# Minibinder variants against a Bifidobacterium cupin

An arginine, with its long side chain and positively charged tip, stands out on a strand of the target, a cupin type-2 domain-containing protein from Bifidobacterium. That strand and the loop leading into it form most of the site for a 72-residue minibinder. All structures and effects on binding described here are computed, and none has been tested by experiment.

Target sequence: MNTDESQMQVLPDLTNMVSVQPEATVSRTVMHTEGGNVVLFSFDTGQQLSEHTAAMPVFVQVLSGRLLIKGGDDEQEVAPGELVYFPTRLPHAITALEPSVMMLTMITPARARNAIDA

Starting binder sequence: GKYIAFIEKFDEDGEVEMFIVIYSIDSLEEAIELYKRIFPDENAKFKVISENFAEVLDKKGNVIATIELRPR

In the starting model, the binder's second strand pairs with the target, and backbone hydrogen bonds join binder Glu17, Phe19, Val21 and the loop residue Tyr23 to target Thr29, Ser27, Thr25 and Glu23, respectively. The target's arginine, Arg28, meets binder Glu17 and Met18. Each variant is made from, and compared with, the best design so far, called the template. All mutations are in the binder.

## E17T

Following E17T, the complex shows impaired binding in the prediction. Binder Glu17 forms a salt bridge with target Arg28 alongside its backbone bond to Thr29, whereas the threonine variant has no reliable placement. Threonine suits strands, but it is short and uncharged and cannot reproduce that ion pair.

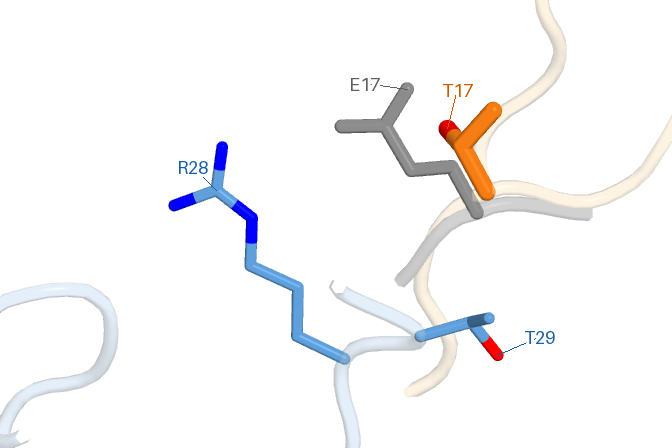
E17T with target Arg28 and Thr29, showing the old side chain in gray, the new one in orange and target residues in blue. Only one of the repeated predictions is pictured each time, with dashes for its possible hydrogen bonds; a bond that most other predictions lack is treated as absent in the text.

## E17L

Owing to E17L, the complex is predicted to weaken. Leucine offers target Arg28 only hydrocarbon in place of a carboxylate, and no dependable binding mode emerges. Both replacements suggest that glutamate helps to seat this template, so it is retained.

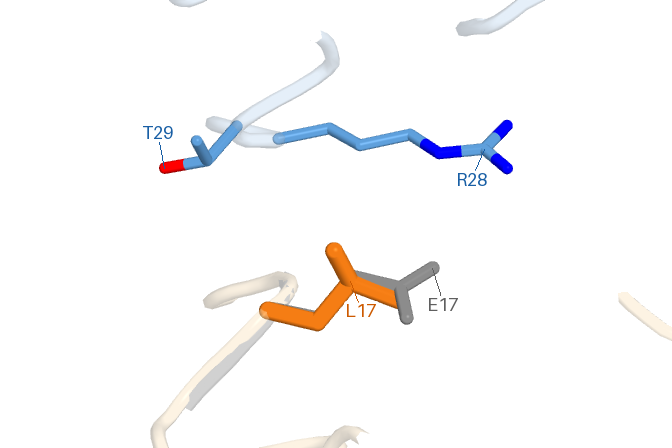
E17L with target Arg28 and Thr29.

## I38S

Carrying I38S, the binder is expected to be weaker than the template. Ile38, on the binder's first helix, rests against target Gln21, and with serine the docking becomes uncertain. The smaller, polar side chain probably removes useful packing surface.

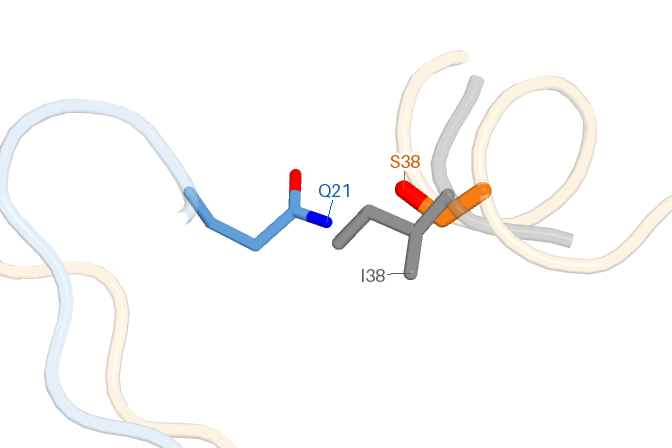
I38S with target Gln21.

## Y23H

Following Y23H, predicted binding is essentially unchanged, and the template stays. Binder Tyr23 lies against target Ala24, Thr25 and Gln47 and hydrogen-bonds to Thr25. Histidine keeps only the Gln47 packing and the backbone bond to target Glu23, suggesting that the other tyrosine contacts bring little net benefit.

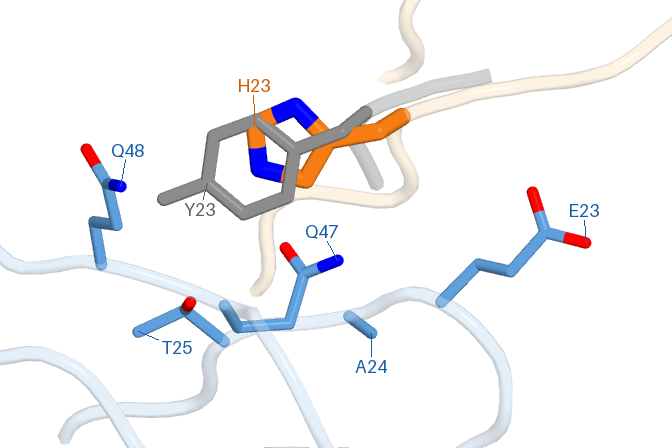
Y23H with target Glu23, Ala24, Thr25, Gln47 and Gln48.

## S24I

Owing to S24I, the modelled complex weakens. Binder Ser24 sits in a loop and only grazes target Glu23, yet the isoleucine variant cannot be placed with confidence. So slight a contact explains little, though a branched, hydrophobic residue may suit the loop poorly.

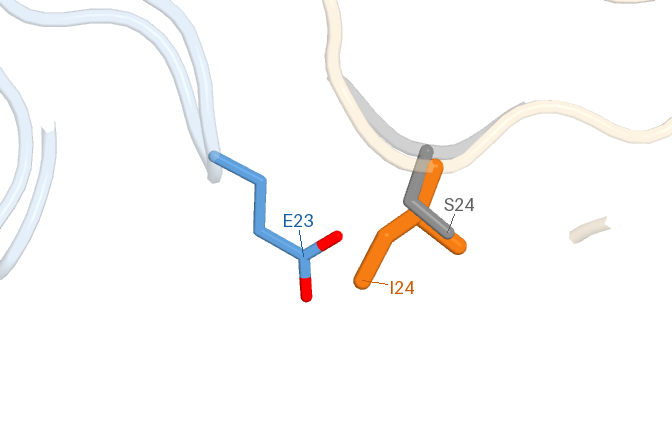
S24I with target Glu23.

## M18E

Carrying M18E, the binder is predicted to be about as strong as the template. Binder Met18 packs against target Val26 and Arg28, while glutamate forms a salt bridge with Arg28 and the binder adopts a different pose. Charge pairing may offset the lost packing, but the mutation is not carried forward.

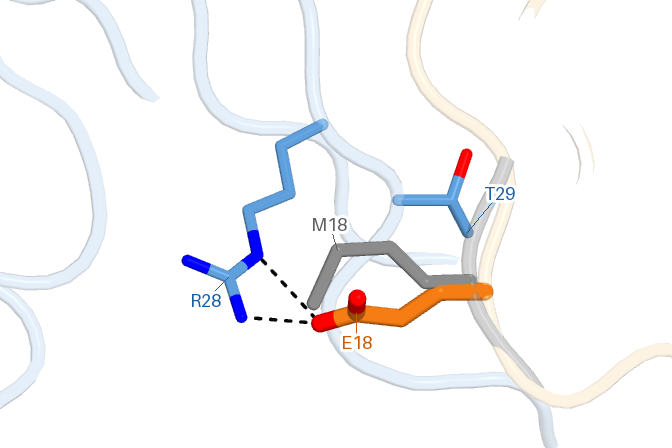
M18E with target Arg28 and Thr29, the old binder superimposed on the new pose.

## N43E

Following N43E, the complex shows poorer computed binding. Asn43, in a binder loop, makes no persistent contact with the target, and the glutamate variant lacks a well-defined docking. The contacts do not explain this result; an effect on loop shape or overall charge is possible.

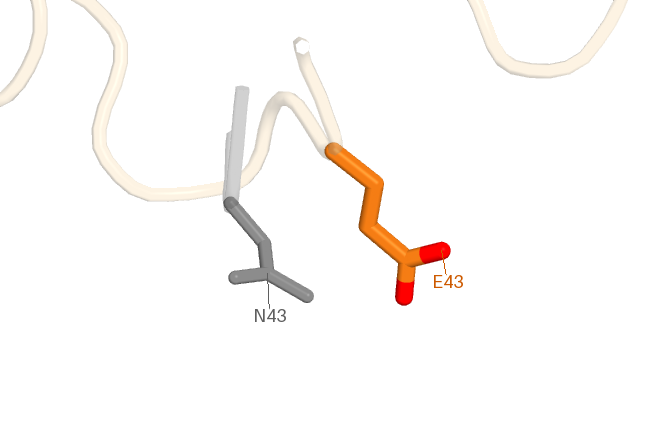
N43E, with no target residue near enough to be drawn.

## I38Q

Owing to I38Q, the complex is expected to weaken. The packing of binder Ile38 against target Gln21 gives way to an uncertain arrangement. Glutamine is much longer than serine and also fares poorly, so the position probably needs nonpolar character or a branched shape.

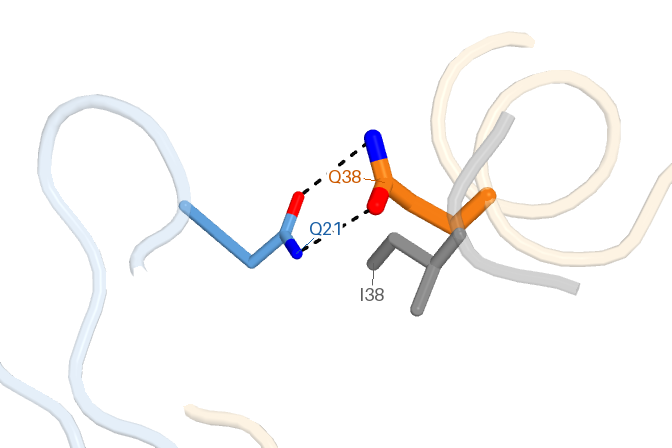
I38Q with target Gln21.

## I38N

Carrying I38N, the binder is predicted to hold the target less well than the template does. No trustworthy model shows a replacement for the isoleucine contact with target Gln21. Asparagine is polar like serine and glutamine, reinforcing the inference that this helix position favors a hydrophobic residue.

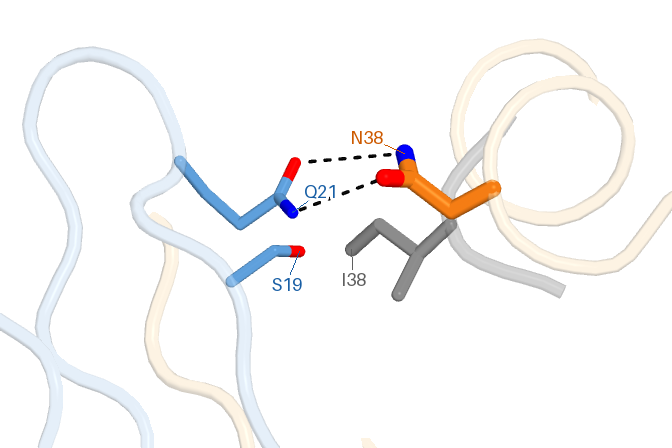
I38N with target Ser19 and Gln21.

## S24R

Following S24R, modelled binding stays about the same, and serine is retained. The glancing contact with target Glu23 disappears, arginine finds no lasting partner, and binder Tyr23 stops packing against target Thr25. Set beside isoleucine, this suggests that the loop accepts a large residue if it is flexible and polar.

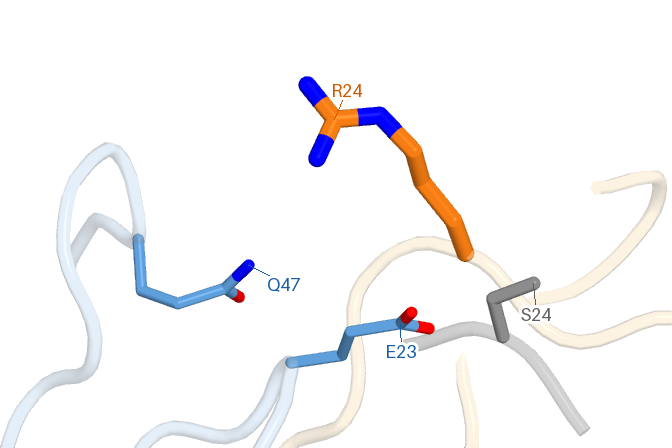
S24R with target Glu23 and Gln47.

## I20F

Owing to I20F, the predicted interaction weakens. Ile20, on the binder's pairing strand, makes a hydrophobic contact with target Val26, while the phenylalanine variant has no convincing placement. The aromatic ring is also nonpolar, so its bulk or shape is the likelier problem.

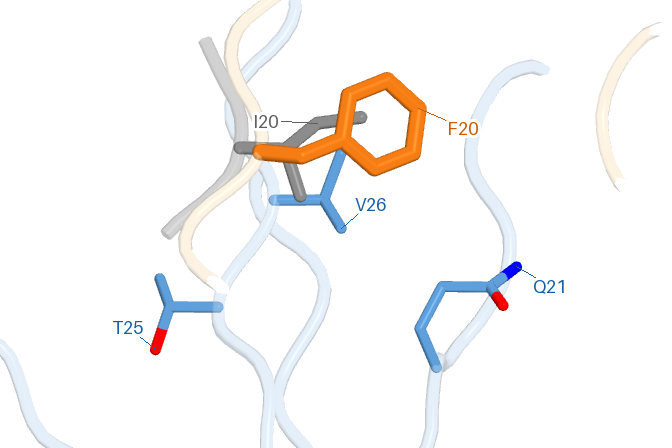
I20F with target Gln21, Thr25 and Val26.

## M18R

Carrying M18R, the binder is computed to be weaker than the template. Methionine lies against target Val26 and Arg28, but with arginine the binding mode is unresolved. A positive charge beside target Arg28 is plausibly repelled, which fits the tolerance of glutamate at the same position.

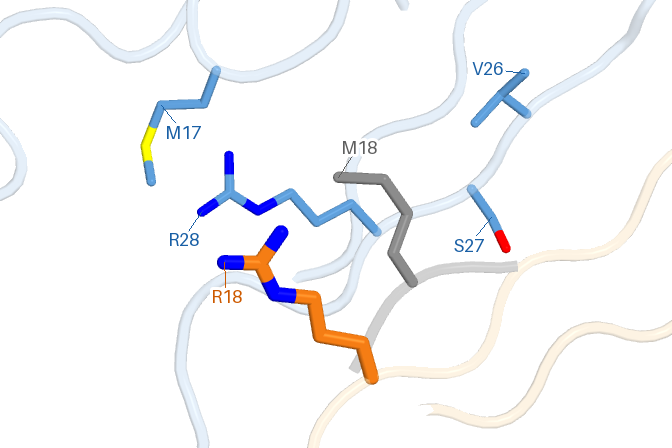
M18R with target Met17, Val26, Ser27 and Arg28.

## I22T

Following I22T, the complex shows much the same predicted binding. Ile22, at the end of the binder's strand, only brushes target Glu23 and Ala24. Threonine hydrogen-bonds to the Glu23 backbone and packs against Ala24, and binder Ser24 settles against Glu23.

Elsewhere, binder Glu17 loses its salt bridge to target Arg28, binder Met18 its packing with target Val26, and binder Tyr23 its hydrogen bond to target Thr25. Gains and losses appear to cancel, and the template is kept.

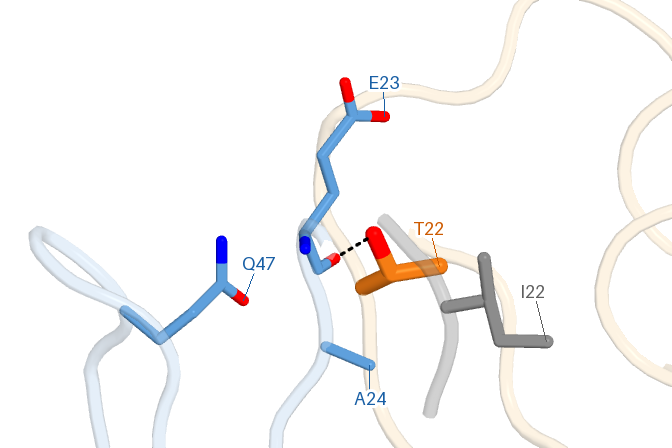
I22T with target Glu23, Ala24 and Gln47.

## I22E

Owing to I22E, the complex weakens in the calculation. The isoleucine has only marginal contact with target Glu23 and Ala24, yet glutamate leaves the binder's position in doubt. Since neutral threonine is tolerated, the cause may be a negative charge close to target Glu23.

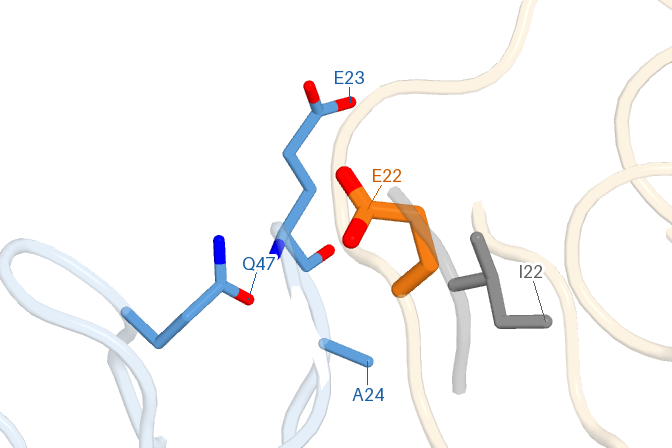
I22E with target Glu23, Ala24 and Gln47.

## Y23L

Carrying Y23L, the binder is expected to bind more weakly than the template. Tyrosine contacts target Glu23, Ala24, Thr25 and Gln47, whereas leucine yields no reliable complex. Unlike tyrosine and histidine, its side chain cannot form hydrogen bonds, which may matter on this largely polar patch.

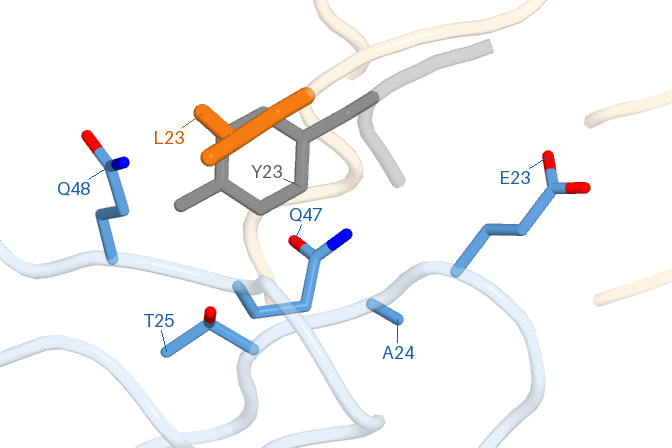
Y23L with target Glu23, Ala24, Thr25, Gln47 and Gln48.

## Y23T

Following Y23T, the complex shows greatly improved predicted binding, and this variant becomes the template. Threonine gives up the tyrosine's packing and its bond to target Thr25 but keeps the backbone pairing with target Glu23. It adds hydrogen bonds to the Glu23 backbone and to target Gln47.

A hydroxyl held close to the binder's main chain probably fits these polar groups better than a ring does. The salt bridge between binder Glu17 and target Arg28 is lost, so it appears dispensable in this background.

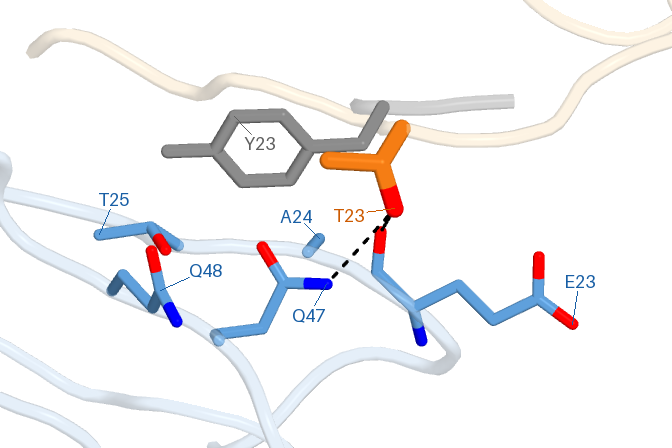
Y23T with target Glu23, Ala24, Thr25, Gln47 and Gln48.

## M18K

Owing to M18K, the complex is predicted to weaken sharply relative to the new template. With lysine replacing the methionine that lies against target Val26 and Arg28, no credible docking remains. As with M18R, repulsion from Arg28 and poorer nonpolar packing are plausible causes, and methionine stays.

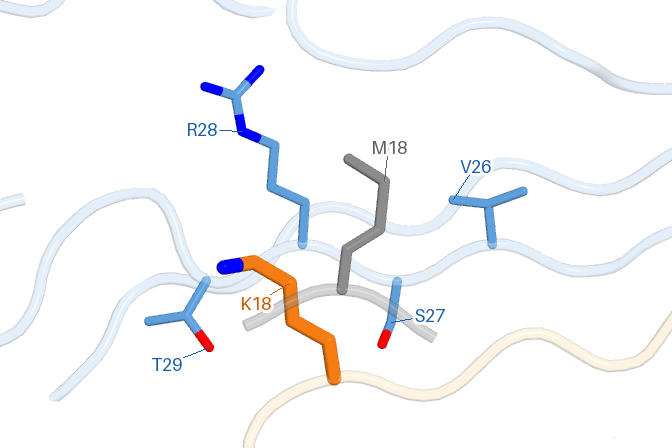
M18K with target Val26, Ser27, Arg28 and Thr29.

## L34R

Carrying L34R, the binder is predicted to be far stronger than the template, and the mutation is kept. Leu34, on the binder's first helix, scarcely reaches target Gln21, whereas arginine hydrogen-bonds to the backbone of target Pro22. Its long side chain can donate to the proline carbonyl, probably tying the helix to the target loop.

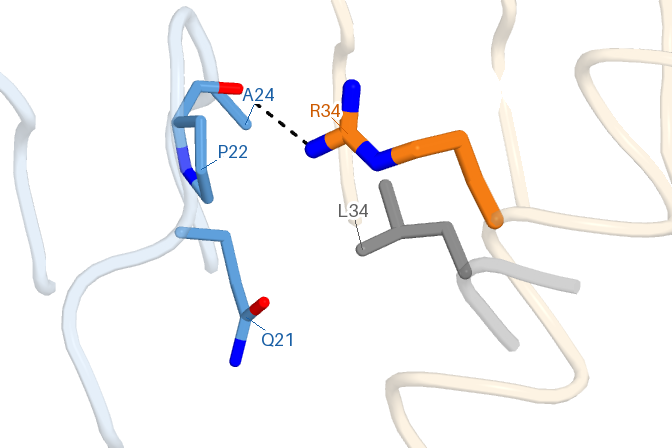
L34R with target Gln21, Pro22 and Ala24.

## The design with Y23T and L34R

The best design of the series carries Y23T and L34R. It ranks far above the start in predicted binding, and its interface is modelled with confidence.

Final binder sequence: GKYIAFIEKFDEDGEVEMFIVITSIDSLEEAIERYKRIFPDENAKFKVISENFAEVLDKKGNVIATIELRPR

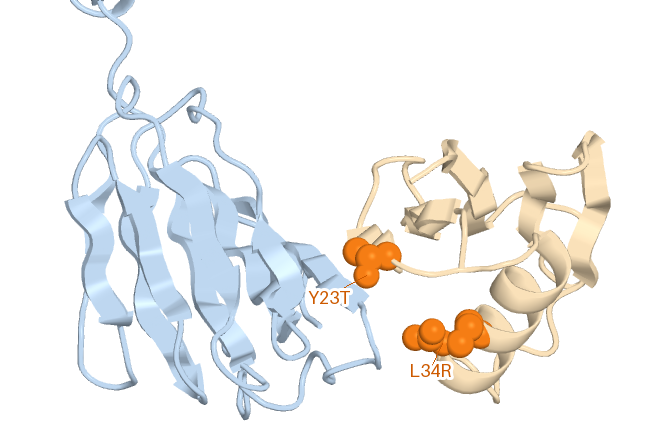
The whole final complex, with the target in pale blue, the binder in pale orange and side chains that differ from the start as orange spheres.

## What the predictions favor

The predictions favor a binder strand that pairs with the target backbone, joining binder positions 17, 19 and 21 to target Thr29, Ser27 and Thr25. Nonpolar side chains support this pairing, with binder Met18 against target Val26 and Arg28, binder Ile20 against Val26, and binder Ile38 against target Gln21. The large gains accompany hydrogen bonds to the backbone of the target loop. Binder position 23 does best with threonine, a small polar residue that engages target Glu23 and Gln47, and position 34 with arginine, a long donor that reaches target Pro22.

On the binder, the models argue against positive charge at position 18, an aromatic ring at 20, negative charge at 22, purely aliphatic residues at 23 and 24, and polar residues at 38. Binder Glu17 and Asn43 are best retained, since the replacements tried fare worse in the starting design, although the final model shows neither a salt bridge for the former nor a target contact for the latter.